Shaping a minibinder against CD44

How does a small protein grip a surface made mostly of loops? This site on CD44, the cell-surface receptor for hyaluronan, mixes tyrosine rings and aliphatic side chains with arginines and small polar groups. A binder has to cover the greasy parts while compensating the polar ones for the water they lose.

The target sequence is: MTGSMVTDKRLKDLNITCRYGGVFHVEKNGRYSISRTEAADLCKAFNSTLPTMAQMEKALSIGFETCRYGFIEGHVVIPRIHPNSICAANNTGVYILTSNTSQYDTYCFNASAPPEEDCTSVTQLPNAFEGPITIMT

The starting minibinder, 81 residues long, is: QRFRFSANSSLSRKEIIEFFIEMLEFLLQNAGDSELRGQIKMLLKAVRSGKLNKEQLEDAGDLIEFLAQQFEEEEERRRSQ

Backbone model:
């Protein structure tokens, strides 16, 4: 084995959620480790784009919430339905982080996904990184 | 490994909570941003309540990791100036 490859920079542990109106959450290596430019590339590998605020608000309205900061188009957010003091400081709605330059998770939007909650067939998403993908419920 | 209290942690629940409080007090002393300070204060109150279940403690650990990461990045920016 020769060559420049090595550390398998393309192989990563990705955790994704079910899709809600095409919107889903992606976490890399179990921690906040995705930059904004990398977020767009990650979504593209899933035939997806960064969600717009409107797409995220729709996902929220049909049941999507997380306790993780992630990119959408133009913002870093957490979708909250139920108030929780350790998630977005007890706020509800699409909570917007107002000051950031750091790494987060990302949200992605797949326009071809079913319109409601979809926890099926997510393991067949394209994966340009060739690493394992774990579905978190 | 992360500092989560999951299967890779040998710490008891009490030890995890004490560690979280120490980290949060350190971060609160050093954080300048009012939004982040508000999140730290809310989390500290929640952790001190003793009422967080296992999933909530994992979420708390994730938030503390996030806050610590923000602090480390700010320190690096300061040193690079």
């Amino acid at each position: 084995m020769t060559g420049s490859m090595v550390t398998d920079k393309r192989l990563k542990d990705l955790n994704i959620t079910c899709r809600y109106g095409g919107v889903f959450h992606v976490e890399k290596n179990g921690r906040y480790s995705i930059s904004r430019t990398e977020a767009a590339d990650l979504c593209k590998a899933f035939n997806s784009t960064l969600p717009t605020m409107a797409q995220m608000e729709k996902a929220l309205s049909i049941g999507f919430e997380t306790c993780r900061y992630g990119f959408i188009e133009g913002h870093v957010v957490i979708p909250r339905i139920h108030p929780n003091s350790i998630c977005a400081a007890n706020n509800t709605g699409v909570y917007i982080l107002t000051s950031n330059t750091s790494q987060y998770d990302t949200y992605c939007f797949n326009a071809s996904a079913p319109p409601e909650e979809d926890c099926t067939s997510v393991t067949q998403l394209p994966n340009a990184f060739e690493g394992p993908i774990t579905i978190m419920t | 490994q992360r500092f989560r209290f999951s299967a890779n942690s040998s710490l008891s629940r009490k030890e995890i909570i004490e560690f979280f409080i120490e980290m949060l007090e350190f971060l609160l002393q050093n954080a300048g941003d009012s939004e982040l300070r508000g999140q730290i204060k809310m989390l500290l109150k929640a952790v001190r309540s003793g009422k967080l279940n296992k999933e909530q403690l994992e979420d708390a650990g994730d938030l503390i990791e996030f806050l610590a990461q923000q602090f480390e990045e700010e320190e690096e920016r300061r040193r690079s100036q």

All structures and verdicts on binding here come from computation, and none from measurement. Each round makes one or more swaps in the parent, meaning the best design so far, and swaps carry forward only when the variant scores above it.

1. What comes of changing binder glutamine 70 to glutamate, in helix 3, where it grazes the target's Ser102 and Tyr104? The variant is predicted to bind worse. It has no reliable pose, so a penalty for the added charge is only a guess.

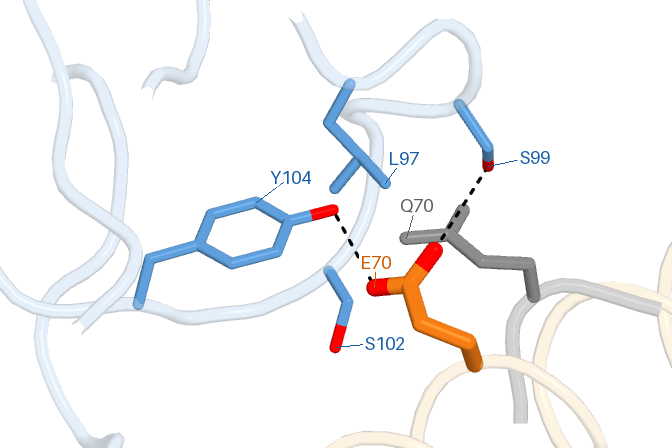
Glutamine 70 to glutamate near target Leu97, Ser99, Ser102 and Tyr104, with the old side chain gray, the new one orange and target residues blue. In every panel, a dashed line is a polar contact in that particular model; the discussion ignores those that don't recur across predictions.

2. What if glutamine 70 to glutamate comes with arginine 2 to glutamate and glutamine 39 to phenylalanine? The binder's loop residue Arg2 brushes target Asn29 and Arg31, and its Gln39, in helix 2, hydrogen-bonds to target Tyr69. This design scores far below the parent. It cannot be placed with confidence, and the blame cannot be divided among the swaps.

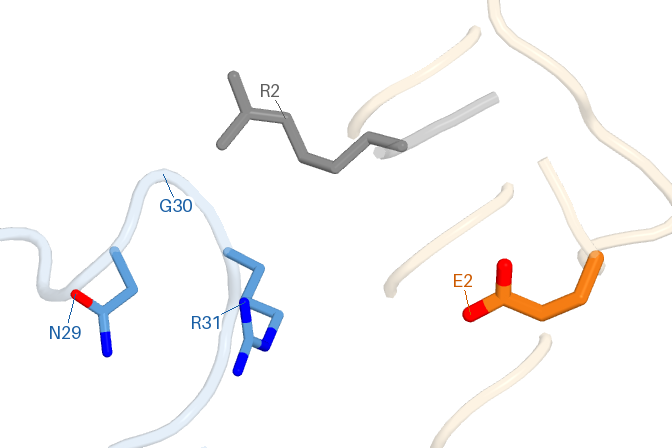
Arginine 2 to glutamate, overlaid on the parent's pose beside target Asn29, Gly30 and Arg31.

3. How does glutamate 35 to glutamine fare? This helix 2 residue hydrogen-bonds to target Tyr95 and Thr98 and rests against Leu97. The predicted effect is positive, and the swap is kept. In a shifted pose, the glutamine retains those contacts, adds packing against Tyr95 and Thr98, and bonds to the target's Ile96 backbone, while binder Met42 reaches target Ala89. An amide can donate hydrogen bonds where a carboxylate only accepts them, which probably suits this stretch of backbone.

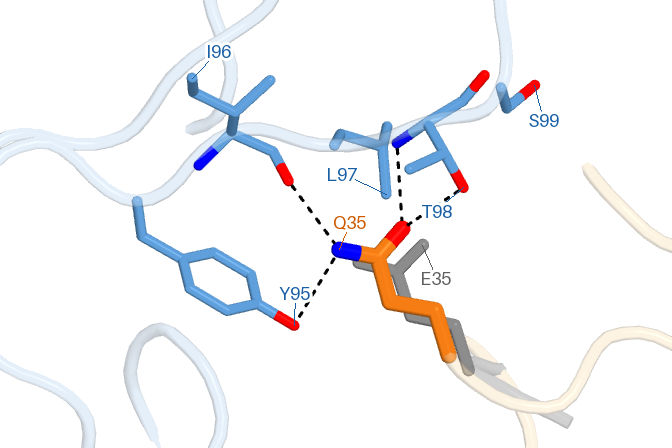
Glutamate 35 to glutamine beside target Tyr95, Ile96, Leu97 and Thr98.

4. Does glutamine 69 to asparagine matter, given that this helix 3 residue only skims target Tyr32? The variant scores below the parent. Asparagine finds no lasting contact, and binder Leu63 leaves target Ile86, although binder Gln39 gains packing against target Tyr69. The cost may lie in these indirect adjustments.

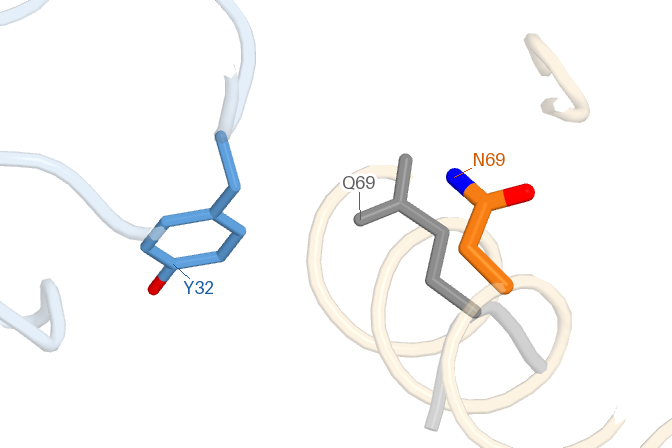
Glutamine 69 to asparagine beside target Tyr32.

5. What about glutamine 56 to phenylalanine, where helix 3 leans on target Ile86? The predicted effect is negative. The ring meets the same isoleucine and the pose shifts, so the extra bulk may displace the binder without finding another partner.

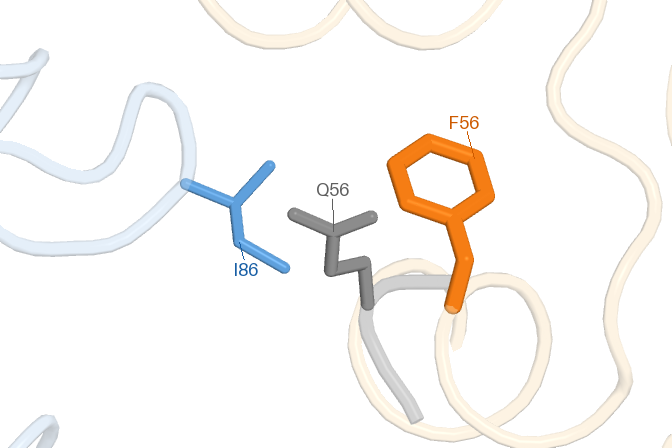
Glutamine 56 to phenylalanine beside target Ile86.

6. What follows from combining arginine 2 to glutamine, phenylalanine 66 to tryptophan and glutamate 73 to glutamine? In the parent, Arg2 bonds to target Gln103 near the like-charged Arg31. On helix 3, Phe66 nestles against target Tyr32, Tyr69 and Tyr104, and the binder's Glu73 bonds to target Ser102. The combination is predicted to bind far worse. Tryptophan keeps the tyrosines and adds target Leu97, and position 73 keeps its bond, but position 2 disengages and binder Leu63 loses target Ile86. No single cause is isolated.

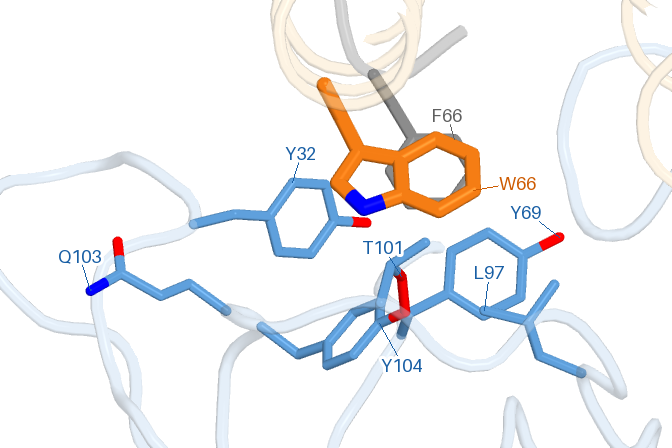
Phenylalanine 66 to tryptophan among target Tyr32, Tyr69, Leu97 and Tyr104.

7. How do those same tyrosines receive phenylalanine 66 to aspartate? The design scores far below the parent. It adopts a different pose, with aspartate bonding to target Tyr69 and Tyr95 and leaving Tyr32 and Tyr104. A small charged group is probably a poor cover for this aromatic patch.

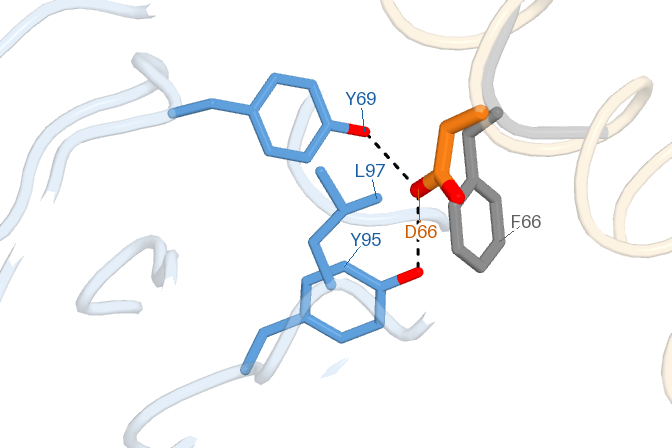
Phenylalanine 66 to aspartate near target Tyr69, Tyr95 and Leu97, with the parent overlaid on the variant's pose.

8. What does glutamine 69 to proline do, at the light contact with target Tyr32? The predicted effect is strongly negative, and no dependable pose emerges. Proline lacks the backbone hydrogen that a helix uses, so it likely distorts helix 3.

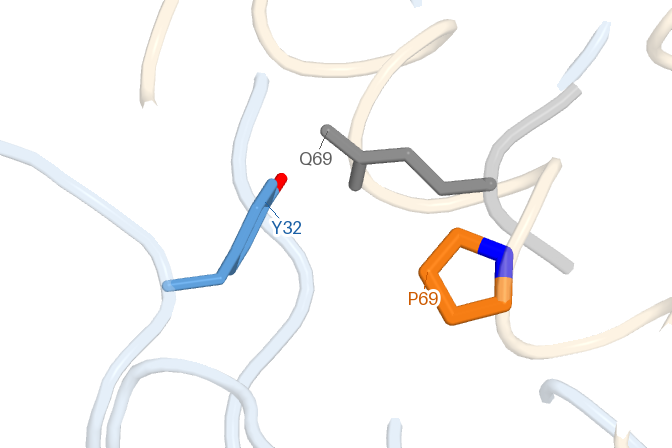
Glutamine 69 to proline beside target Tyr32.

9. What happens with glutamine 35 to arginine, methionine 42 to tryptophan and aspartate 59 to tryptophan? The glutamine holds target Tyr95 through Thr98, the methionine in helix 2 lies against target Ser85, Ala89 and Asn90, and the aspartate in helix 3 grazes target Ile86. The variant is predicted to bind far worse. Three larger side chains could crowd the interface, but there is no trustworthy pose to show it.

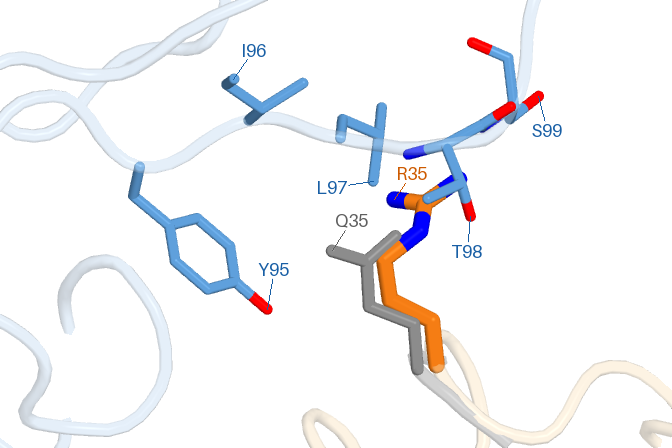
Glutamine 35 to arginine, overlaid on the parent's pose beside target Tyr95 through Ser99.

10. How does phenylalanine 66 to isoleucine play out against target Tyr32, Tyr69 and Tyr104? It scores below the parent. The pose shifts, isoleucine reaches Tyr32 and Tyr104 but misses Tyr69, and binder Leu63 slips off target Ile86. A side chain that branches next to the backbone may be poorly shaped to span the patch.

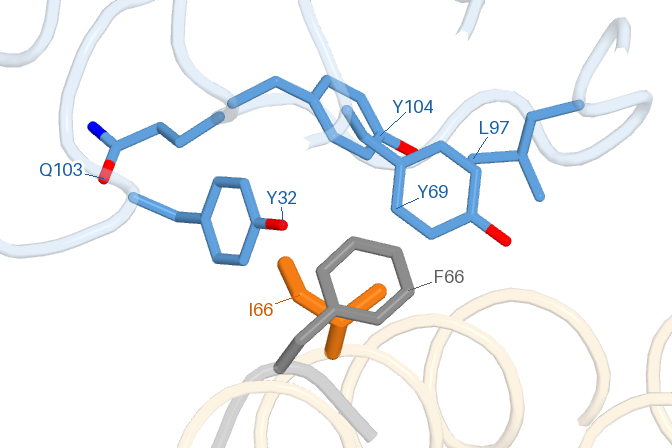
Phenylalanine 66 to isoleucine among target Tyr32, Tyr69, Leu97 and Tyr104.

11. What is the effect of aspartate 62 to glutamate, where helix 3 lightly meets target Tyr32 and Arg68? Predicted binding is about unchanged, and the parent stays. The longer acid still only brushes Arg68, so its reach seems to add little.

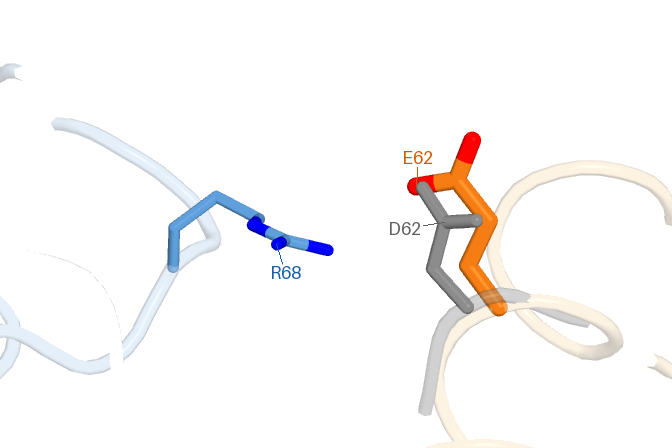
Aspartate 62 to glutamate beside target Arg68.

12. What about two helix 3 swaps, alanine 60 to leucine and glutamate 73 to aspartate? The alanine scarcely reaches target Ile86, while the glutamate rests on target Ser102 and bonds to it. The pair scores far below the parent, with no reliable pose. Crowding at position 60 or lost reach at position 73 could be responsible.

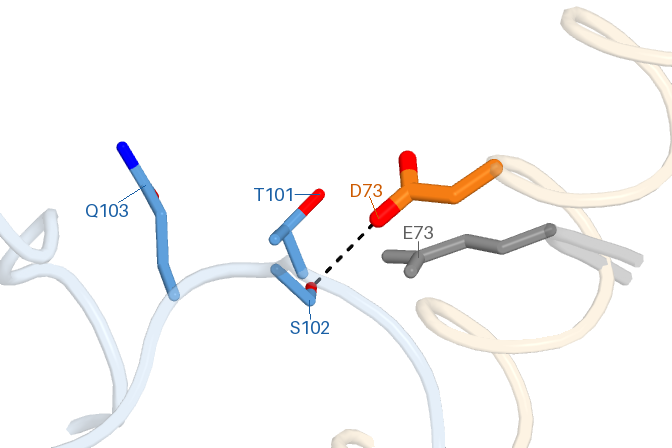
Glutamate 73 to aspartate beside target Thr101, Ser102 and Gln103.

13. How do glutamine 35 to methionine and phenylalanine 66 to tyrosine fare together? The old residues engage the target's Tyr95 to Thr98 segment and its tyrosine patch, respectively. The predicted effect is strongly negative, and the binder's placement becomes uncertain. Methionine cannot reproduce the amide's hydrogen bonds, a plausible cause, though the added hydroxyl may also contribute.

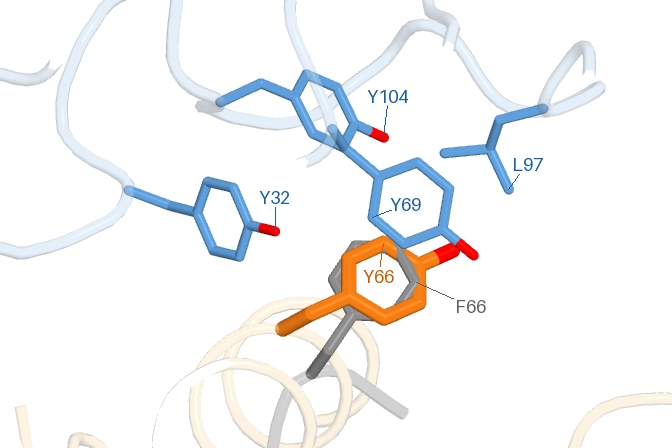
Phenylalanine 66 to tyrosine among target Tyr32, Tyr69, Leu97 and Tyr104.

14. What does glutamine 35 to arginine do alone, replacing the amide bonded to target Tyr95, Ile96 and Thr98? It is predicted to bind far worse, and no convincing pose is found. Arginine is probably too long for that network, and this swap alone could account for round 9.

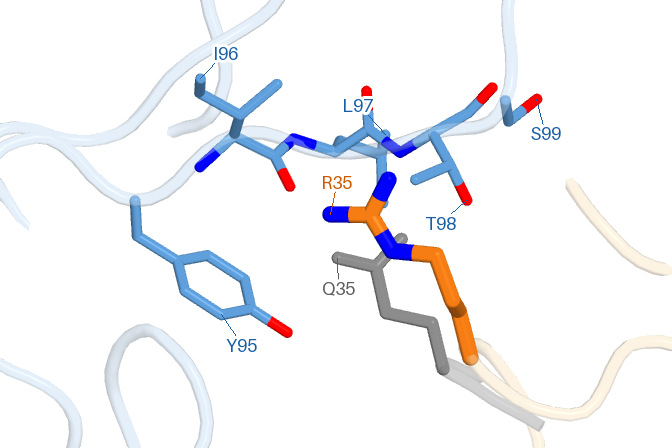
Glutamine 35 to arginine, laid over the parent's pose near target Tyr95, Ile96 and Thr98.

15. What if glutamine 39 to leucine accompanies leucine 63 to glutamate? The glutamine bonds to target Tyr69, and the old leucine, in helix 3, touches target Ile86. The variant scores above the parent and replaces it. Binder Leu39 settles against target Ala88 and Tyr95, while binder Glu63 takes over the hydrogen bond to target Tyr69. The swaps look complementary, adding nonpolar contact while preserving a polar one, but neither is tested alone.

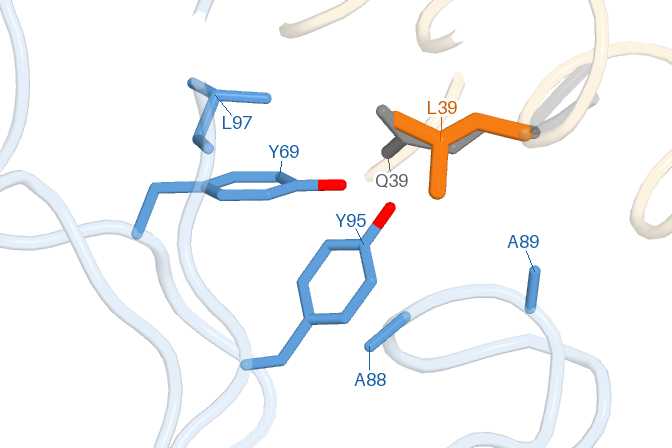
Glutamine 39 to leucine near target Tyr69, Ala88 and Tyr95.

16. What comes of methionine 42 to valine, serine 49 to threonine and phenylalanine 66 to leucine? The methionine touches target Ser85 and Ala89, the serine in helix 2 has no stable target partner, and the phenylalanine now covers target Tyr32, Tyr69, Leu97 and Tyr104. The predicted effect is positive, and all three carry forward. Valine and leucine keep their predecessors' partners, and threonine stays unengaged. As the pose shifts, binder Asp59 meets target Cys67, binder Asp62 forms a salt bridge with target Arg68, and binder Glu63 bonds to the target's Ala88 backbone. Smaller side chains may let helix 3 seat better, though the credit belongs to the set.

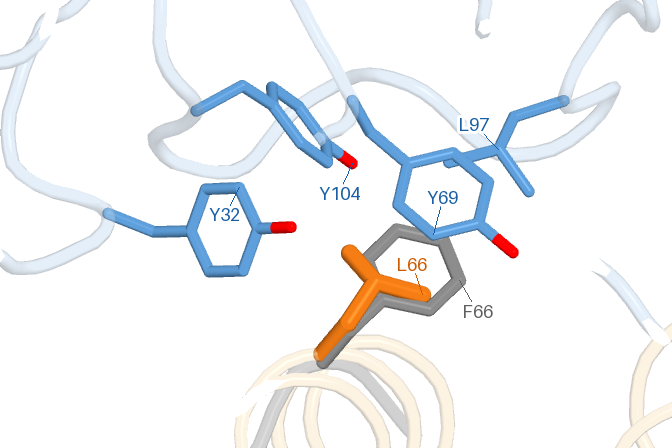
Phenylalanine 66 to leucine among target Tyr32, Tyr69, Leu97 and Tyr104, with the parent overlaid on the variant's pose.

17. How does glutamine 69 to asparagine fare in this parent, where the glutamine bonds to the target's Gln103 backbone? It is predicted to bind better and is kept. Asparagine only skims target Tyr32, Ser102 and Gln103, and binder Glu73 loses its bond to the Ser102 backbone, but binder Gln70 gains packing against target Tyr104. The reversal from round 4 suggests that this swap's value depends on its neighbours and the pose.

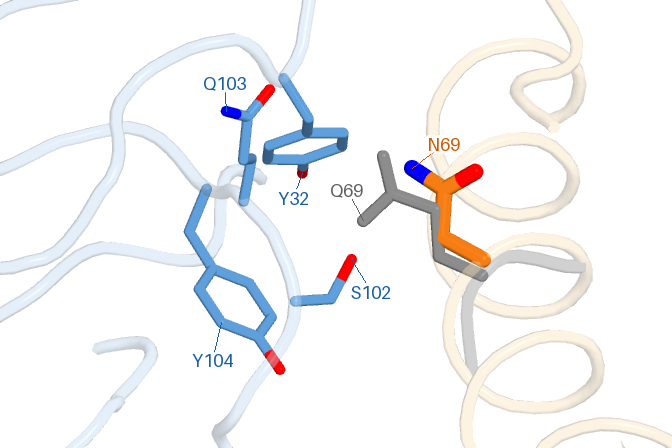
Glutamine 69 to asparagine near target Tyr32, Ser102, Gln103 and Tyr104.

18. What follows from arginine 2 to serine with glutamate 65 to tryptophan? The arginine, close to target Arg31, bonds to target Gln103 and the Tyr32 backbone. The glutamate, in helix 3, lies against Arg31 and Tyr32 and bonds to that same backbone. The pair scores below the parent. Neither new residue holds a contact, and the pose shifts. New contacts, including binder Leu52 with target Ile86, apparently fail to offset these losses and others, such as binder Leu66 with target Leu97.

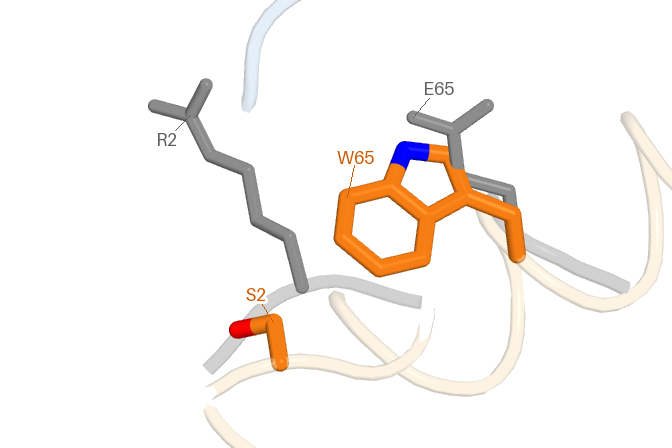
Glutamate 65 to tryptophan and arginine 2 to serine, with the parent overlaid on the variant's pose and no target residue near enough to draw.

The best design is the one from round 17, which also carries the swaps from rounds 3, 15 and 16. It scores far above the start, and its interface is predicted with confidence.

Its sequence is: QRFRFSANSSLSRKEIIEFFIEMLEFLLQNAGDSQLRGLIKVLLKAVRTGKLNKEQLEDAGDEIELLANQFEEEEERRRSQ

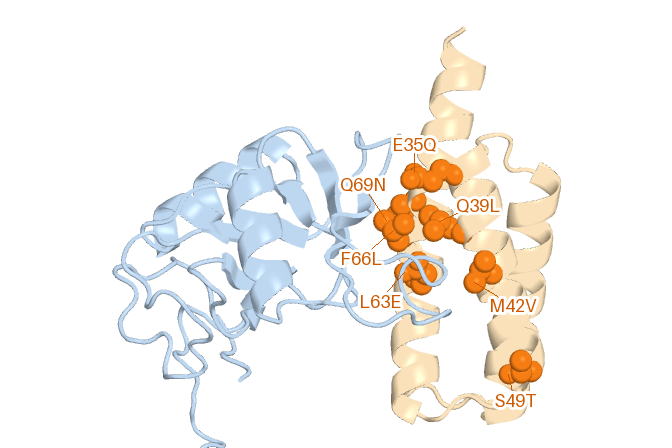
The whole final complex, with the target pale blue, the binder pale orange and side chains that differ from the start as orange spheres.

So what does this target want? On binder helix 2, the predictions favor glutamine at 35 to hydrogen-bond along target Tyr95 to Thr98. They also favor aliphatic side chains at 39, 42 and 43, against the target's Ser85 to Ala89 loop. On helix 3, they favor a nonpolar residue at 66 that spans the target's tyrosines, as leucine does, with acids at 62 and 63 for target Arg68 and Tyr69. The binder's Arg2, Glu65, Gln70, Glu73 and Arg77 supply the surrounding hydrogen bonds, while the choice at 69 depends on context.

The predictions disfavor arginine at 35, aspartate or isoleucine at 66, proline at 69 and, at least in the starting design, glutamate at 70. Every variant that introduces a new aromatic side chain also scores below its parent, though most carry other swaps too. The modelled site seems to reward well-placed side chains of moderate size more than added bulk.